Variants of a minibinder against a bacterial cupin

The starting design was an 83-residue helical minibinder, modelled against a bacterial cupin with its second helix lying across the target's strands. All structures and binding outcomes described here were predictions, with no laboratory measurement behind them.

Target sequence: MAGVQSRDFGSPDETRTPDKTRVDLVRMGGTTVGRFTFEPGWRWSECIKPVAGTDSCNARHVGIVHSGRLGVRHDDGTELDLNAGDAYVIEPGHDAWVIGDERFVAFEFESRAAEEYAKG

Starting design: GPSGESPLSAAGRREVREMFLEDFREAAEGAYYFLRTFGGSEDQLEIQREVLEENPDHPNYERQRRLYEELVAEYEREKAARQ

Predicted starting complex, target first:
């Protein structure tokens, strides 16, 4: 594996566009990075739930907000607004929505090696 | 149903099916990462299994089967943690 790698999100390995959503993925060896873009009016329970089949989003998210604002409510009752420059962890069991008229852009990180290790 | 899942509508099932078919055609992992990112359900896994069973001789079969098995394992871990 090369000692340093970079990828351009203008040329992603994969792109998915569910309702009001764009997810761009780039891969660098065992590492995957996603860029998430949600349009104004986006809400997980309206845009994603129809294809998820769950009452709340059950994924765990770790990321950094690039731009825009996102409201998040966890099933435990906690609620936060995420703003540009924030790092975040969102535990499974949540809903989320874009706040205001600016699209929301964030980056989320995973590594296949770390993922395989966590599986045990 | 129990445990925070609801059946997908017919339209939802068709959309999920097309996501997995695209991964077959393109030898891609997009649906795999999408489901891990936005949550997964038993209906999605059933649809993925059906697509696999319909395409046993496709050159991308073994790759897509491994991804399916990874998603099942992840779903079972997540489901167990909800209990």
């Amino acid at each position: 594996m090369a000692g340093v790698q970079s990828r351009d999100f203008g040329s992603p390995d994969e792109t998915r566009t569910p309702d009001k959503t764009r997810v761009d993925l780039v891969r660098m060896g065992g590492t995957t990075v996603g860029r998430f873009t949600f349009e104004p009016g986006w809400r997980w329970s309206e845009c994603i739930k129809p294809v998820a089949g769950t009452d709340s989003c059950n994924a765990r998210h770790v990321g950094i907000v690039h731009s825009g604002r996102l409201g998040v409510r966890h099933d435990d009752g906690t609620e936060l607004d995420l703003n540009a420059g924030d790092a975040y962890v969102i535990e499974p069991g949540h809903d989320a929505w874009v706040i205001g008229d600016e699209r929301f852009v964030a980056f989320e990180f995973e590594s296949r090696a770390a993922e395989e290790y966590a599986k045990g | 149903g129990p445990s925070g899942e609801s059946p997908l509508s017919a339209a939802g099932r068709r959309e999920v099916r097309e996501m997995f078919l695209e991964d077959f055609r393109e030898a891609a992992e997009g649906a795999y990462y999408f489901l891990r990112t936005f949550g997964g359900s038993e209906d999605q896994l059933e649809i993925q299994r059906e697509v696999l069973e319909e395409n046993p001789d496709h050159p991308n079969y073994e790759r897509q089967r491994r991804l399916y098995e990874e998603l099942v394992a992840e779903y079972e871990r997540e489901k167990a943690a909800r209990q």

On that second helix, binder Tyr33, Phe34, Thr37 and Phe38 covered a largely nonpolar surface that included target Pro18, Val23, Leu25, Phe36, Phe38 and Ile48. The target loop from Val51 to Asp55 met binder Leu8, Glu15 and Val16 and formed hydrogen bonds with binder Gly4, Ser6, Ser41 and Gln44. Binder Glu22 and Asp23 made salt bridges with target Arg16. Each variant was built on the best design so far, called the baseline, and compared with it. All mutations were in the binder.

Given L8S, predicted binding to the target dropped. Leu8, in the binder's opening loop, had rested against target Val51 and Gly53, and the serine variant could not be placed reliably. A small polar side chain probably covered the valine poorly. The baseline stood.

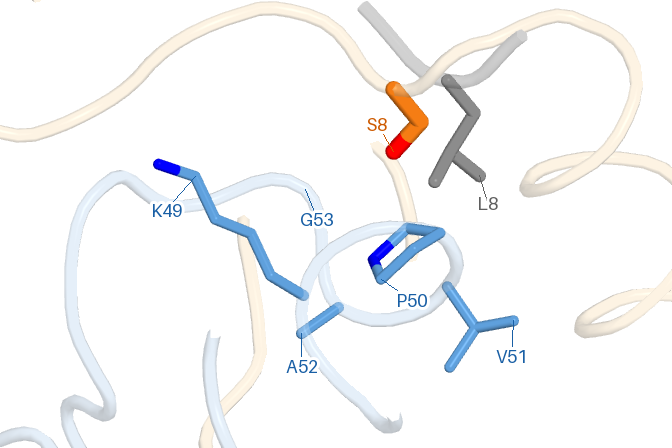
L8S beside target Val51 and Gly53, with the old side chain gray, the new one orange and target residues blue. Here and below, any dashes link polar atoms that lie close in one sampled model; the description keeps to bonds found in a majority of the models.

The pair L8V and D23Y amounted to a predicted setback and was dropped. Valine shortened the side chain facing target Val51, while tyrosine removed the first-helix charge that had paired with target Arg16. No dependable model of the complex emerged, and either change could have been responsible.

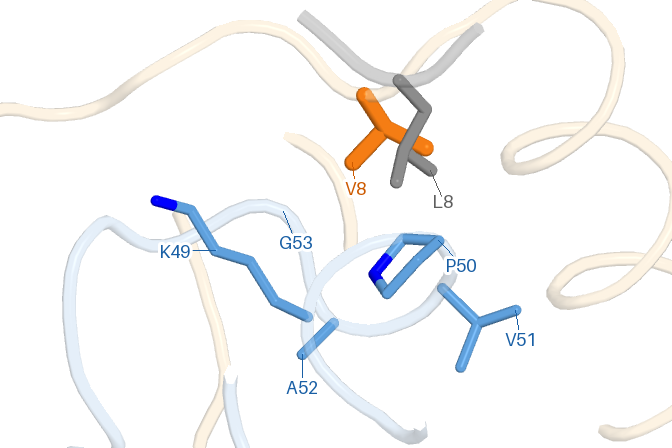
L8V beside target residues Lys49 through Gly53.

S41H registered as a computed regression from the baseline. The binder's loop serine had hydrogen bonded to the backbone of target Ala52 and sat against Gly53. Histidine may have been too bulky for so close an approach, although its position was too uncertain to show this. Serine stayed.

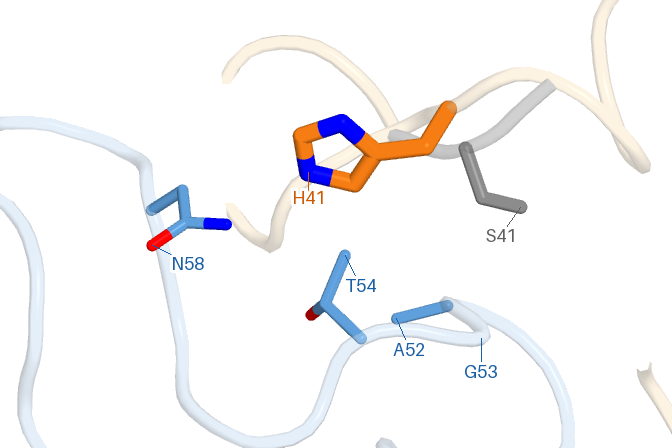
S41H with target Ala52, Gly53, Thr54 and Asn58.

The prediction for E5Y was that it left binding about unchanged. Both side chains at this loop position only grazed target Gly53 and Asp55. Next door, binder Ser6 gained contact with target Thr54 but lost its hydrogen bond to Asp55, perhaps an even trade. The mutation was not kept.

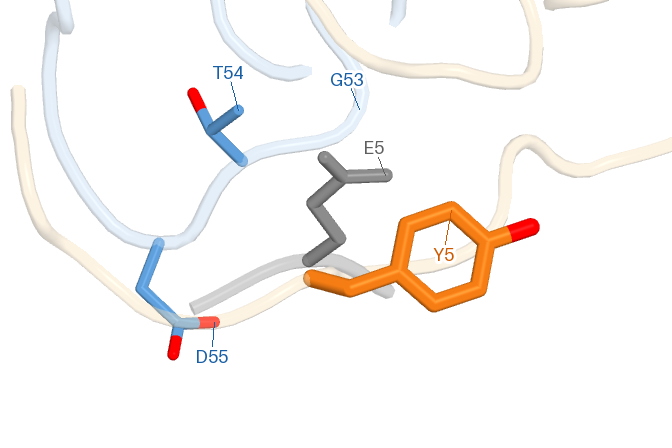
E5Y with target Gly53, Thr54 and Asp55.

Introduced together, G40H and E78Y produced a gain in predicted binding, and both entered the baseline. Gly40 in a binder loop and Glu78 in the fourth helix had hardly reached the target. His40 now made a backbone hydrogen bond with target Asn58, and Tyr78 lay against Asn58 and Pro92. Engaging this edge plausibly helped, but the credit could not be divided between the mutations.

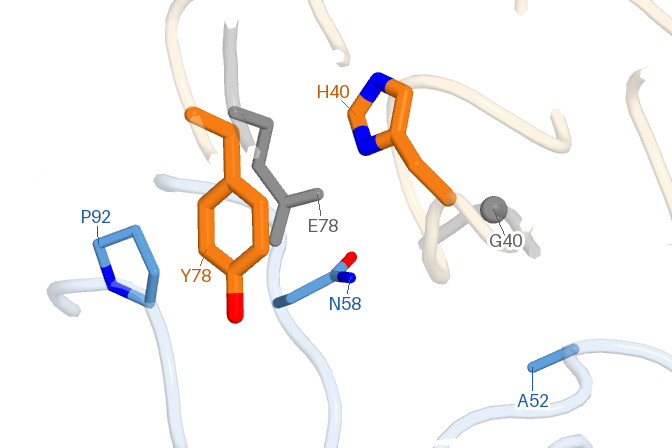
G40H and E78Y with target Ala52, Asn58 and Pro92.

With F34L and Q44F engineered in, the binder was expected to be a far looser partner, and the baseline held. Binder Phe34 had contacted target Pro18, Ile48 and Val51, while Gln44, on the third helix, had hydrogen bonded to the backbone of target Val51 and Ala52. Leucine offers less surface than an aromatic ring, and a phenylalanine side chain cannot make those bonds. Either loss might explain why the variant found no settled position.

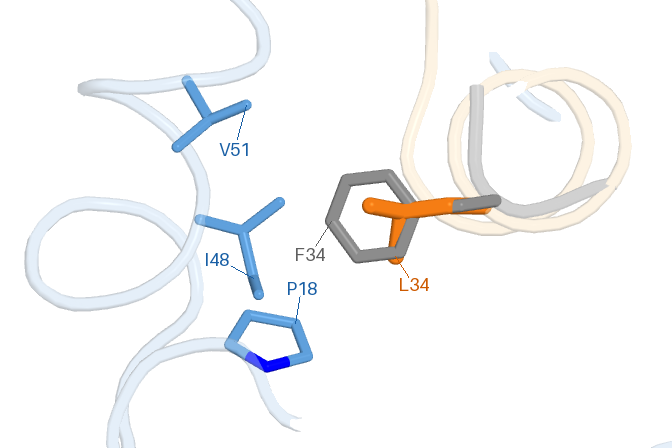
F34L with target Pro18, Ile48 and Val51.

Given A28R, modelled binding stayed about level. Alanine and arginine at this binder loop position both leaned on target Glu14. Despite the opposite charges, no salt bridge appeared, so the longer side chain seemed to add little. Ala28 remained.

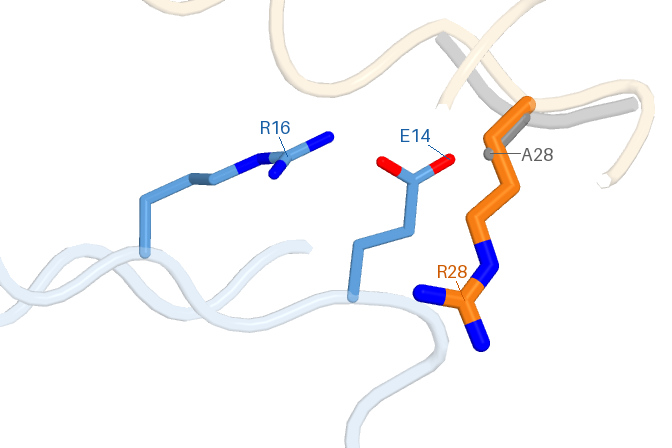
A28R with target Glu14 and Arg16.

Y78R came out as a predicted improvement and became the baseline. On the binder's fourth helix, tyrosine's contacts with target Asn58 and Pro92 gave way to an arginine contact with Ala59. That exchange did not clearly explain the gain, though a flexible, charged side chain may suit the rim of an interface better than a ring.

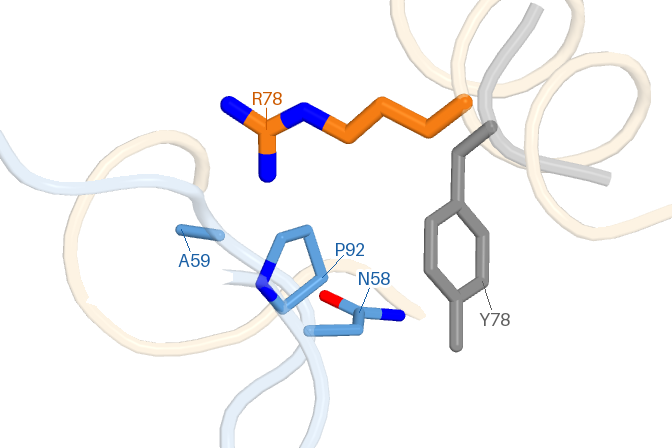
Y78R with target Asn58, Ala59 and Pro92.

F34R with E70K registered as a large computed regression, with no trustworthy bound arrangement, and was discarded. Arginine put a charge where binder Phe34 had met the nonpolar target residues Pro18, Ile48 and Val51. Since binder Glu70, on the fourth helix, had no consistent target contact, F34R was the likelier cause, but it was not tested alone.

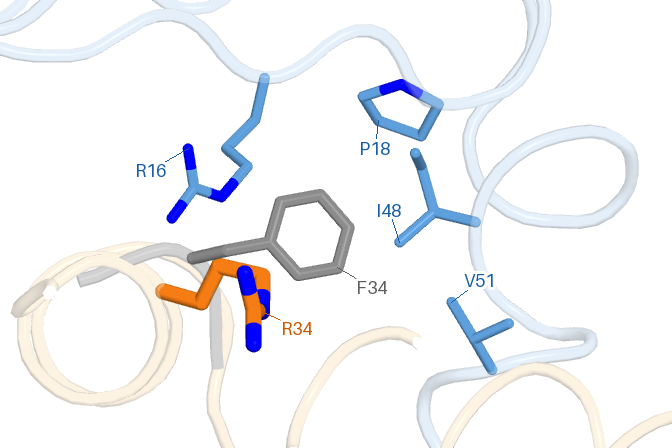
F34R, laid onto the earlier design's pose, with target Arg16, Pro18, Ile48 and Val51.

The prediction for E29I with F38Y was weaker binding, and neither second-helix mutation was kept. Ile29 retained the backbone hydrogen bond to target Glu14 and removed a like-charge pairing with it, but reduced a salt bridge with target Arg27 to simple contact. Binder Tyr38 still met target Phe36, Phe38 and Ile48 and kept the backbone bond to Trp44, yet lost Val23. The cost could have come from the missing salt bridge, a hydroxyl in nonpolar surroundings, or both.

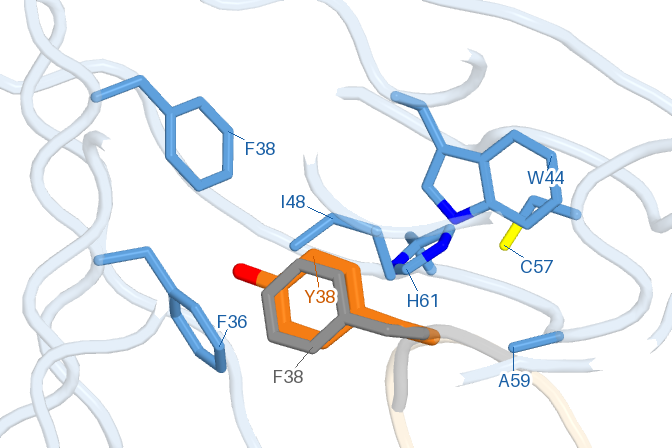
Binder F38Y among target Phe36, Phe38, Trp44, Ile48 and His61.

Introduced into the baseline that now carried His40 and Arg78, L8S produced a large loss in predicted binding. Once again the complex could not be modelled with confidence without leucine against target Val51 and Gly53. The changes elsewhere had apparently not made this loop contact dispensable, and Leu8 stayed.

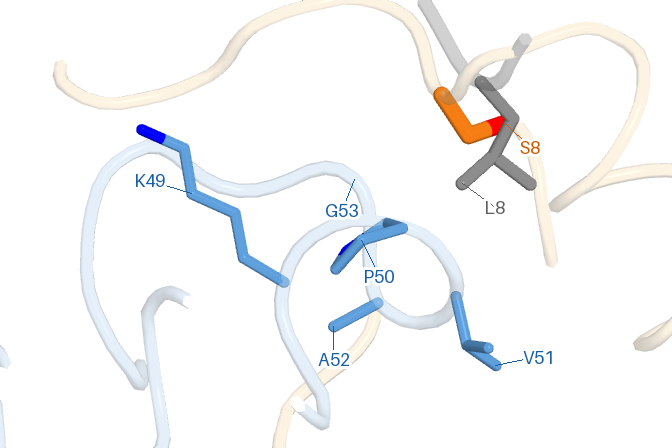
L8S with target Lys49, Pro50, Val51, Ala52 and Gly53.

With E15R engineered in, the binder was expected to be a far tighter partner, and this variant became the baseline. The first-helix position kept its contact with target Val51 and added a salt bridge to Asp19. Replacing a negative charge with a positive one near that aspartate was a plausible reason. The gain came even though binder Met19, Tyr33 and Arg78 lost contact with target Val51, Glu110 and Ala59, respectively.

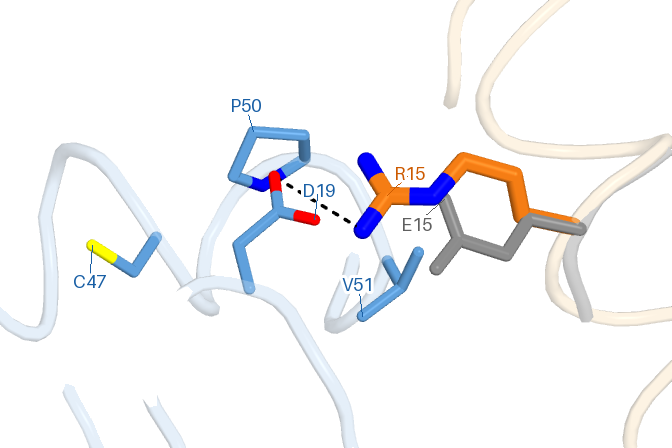
E15R with target Asp19, Cys47, Pro50 and Val51.

Given S41D, predicted binding dropped sharply, and the binder's placement became uncertain. Unlike the serine hydroxyl that had bonded to the backbone of target Ala52, a charged aspartate cannot donate a hydrogen bond and is costly to bury. Together with the histidine result, this suggested a snug loop site suited to a small, neutral hydroxyl. Ser41 was retained.

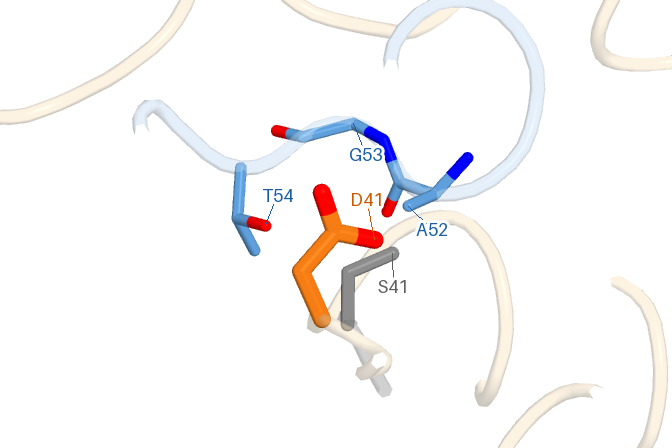
S41D with target Ala52, Gly53 and Thr54.

R15Q with H40I amounted to a neutral change in the predictions, so the baseline stood. Binder Gln15 still touched target Val51 but lacked the salt bridge to Asp19. Ile40 preserved the backbone bond to target Asn58, and binder Arg78 gained hydrogen bonds and close contact with that same asparagine. These may have offset the lost bridge, or much of the benefit of E15R may have come simply from removing glutamate.

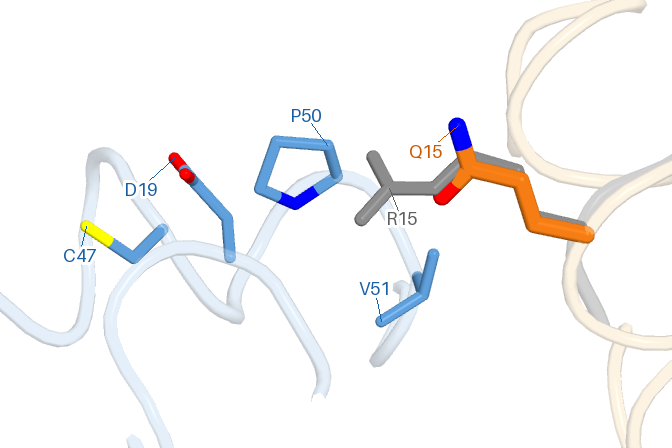
R15Q with target Asp19, Cys47, Pro50 and Val51.

G39V with R78L registered as a steep computed regression and was set aside, having given no reliable complex. Binder Gly39, just past the second helix, had skimmed target Ala52, Thr54, Cys57 and Asn58, while Arg78 had only brushed Asn58 and Ala59. A branched valine might have crowded the target or strained the binder's turn, but the leucine could also have contributed.

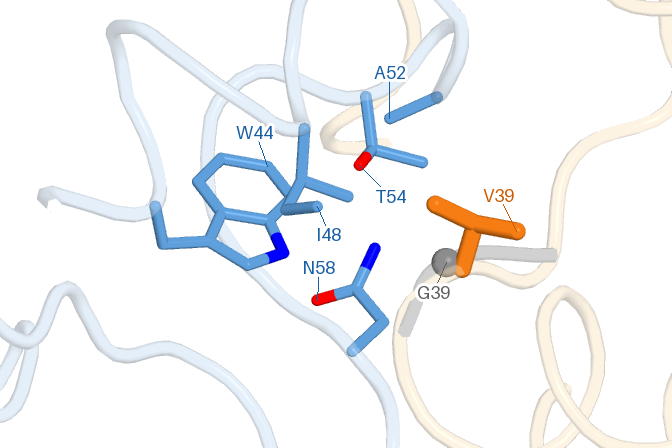
G39V with target Trp44, Ile48, Ala52, Thr54 and Asn58.

The prediction for D23K was that it greatly weakened binding, leaving the bound arrangement unresolved. Binder Asp23 had sat near the like charge of target Glu14 while pairing with Arg16. Lysine could have relieved the first interaction but would have made the second repulsive, so the pairing with Arg16 appeared to matter more. Asp23 stayed.

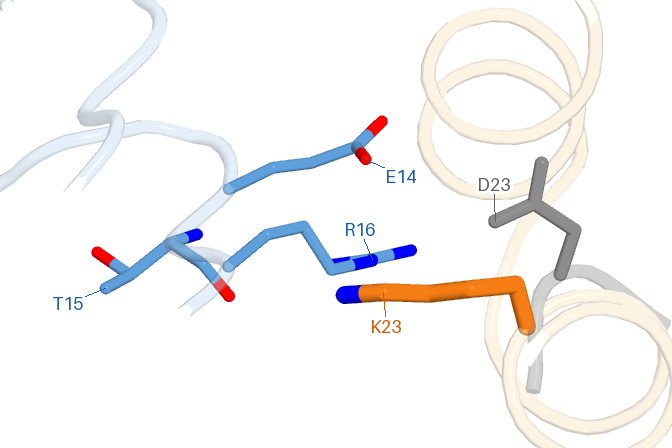
D23K, laid onto the earlier design's pose, with target Glu14, Thr15 and Arg16.

Introduced into the baseline, G12A produced a large loss in modelled binding and was not kept. Gly12, on the binder's first helix, had made only glancing contact with target Pro50 and Val51, whereas alanine pressed on Val51. Binder Ser6 lost its hydrogen bond to target Asp55 and Leu8 lost contact with Gly53, although binder Arg78 gained hydrogen bonds and contact with target Asn58. The added methyl may have nudged the opening loop aside, but the contacts did not fully explain so large a loss.

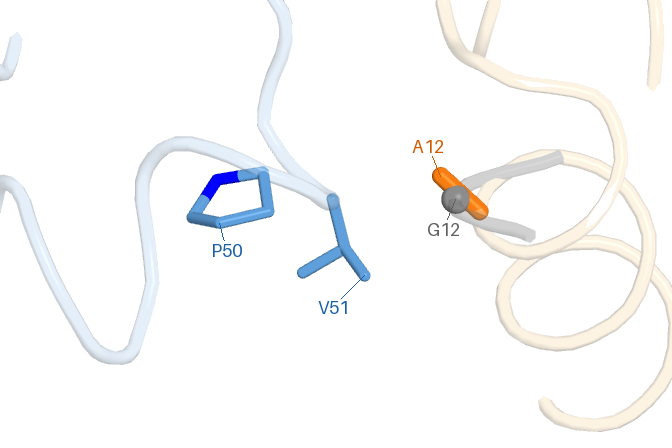
G12A with target Pro50 and Val51.

The best design overall carried E15R, G40H and E78R, the last reached by way of tyrosine. It was predicted to bind far better than the starting design, and its interface was modelled with confidence.

Final design: GPSGESPLSAAGRRRVREMFLEDFREAAEGAYYFLRTFGHSEDQLEIQREVLEENPDHPNYERQRRLYEELVAEYERRKAARQ

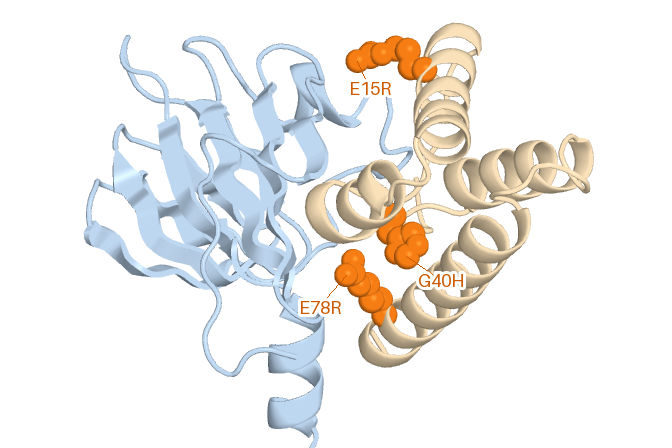
The whole final complex, with the target pale blue, the binder pale orange and the side chains that differ from the start as orange spheres.

For this target, the predictions favored a nonpolar core, with binder Tyr33, Phe34, Thr37 and Phe38 covering the target's strands and Ile48. Variants that replaced either phenylalanine fared worse, though each carried a second mutation. They also favored a close fit around the target's Val51 loop, with leucine at binder position 8, glycine at 12 and serine at 41. A small polar residue at 8, even a methyl at 12, and bulk or negative charge at 41 were all things to avoid. Binder Gly39 and the hydrogen-bonding Gln44 looked worth preserving, on the weaker evidence of paired mutations.

Around that core, the predictions favored complementary charge: aspartate at binder position 23 facing target Arg16, possibly glutamate at 29 facing target Arg27, and arginine rather than glutamate at 15 near target Asp19. Glutamine at 15 served about as well when paired with isoleucine at 40, where the backbone bond to target Asn58 did not require histidine. At position 78, on the rim, arginine was preferred to tyrosine.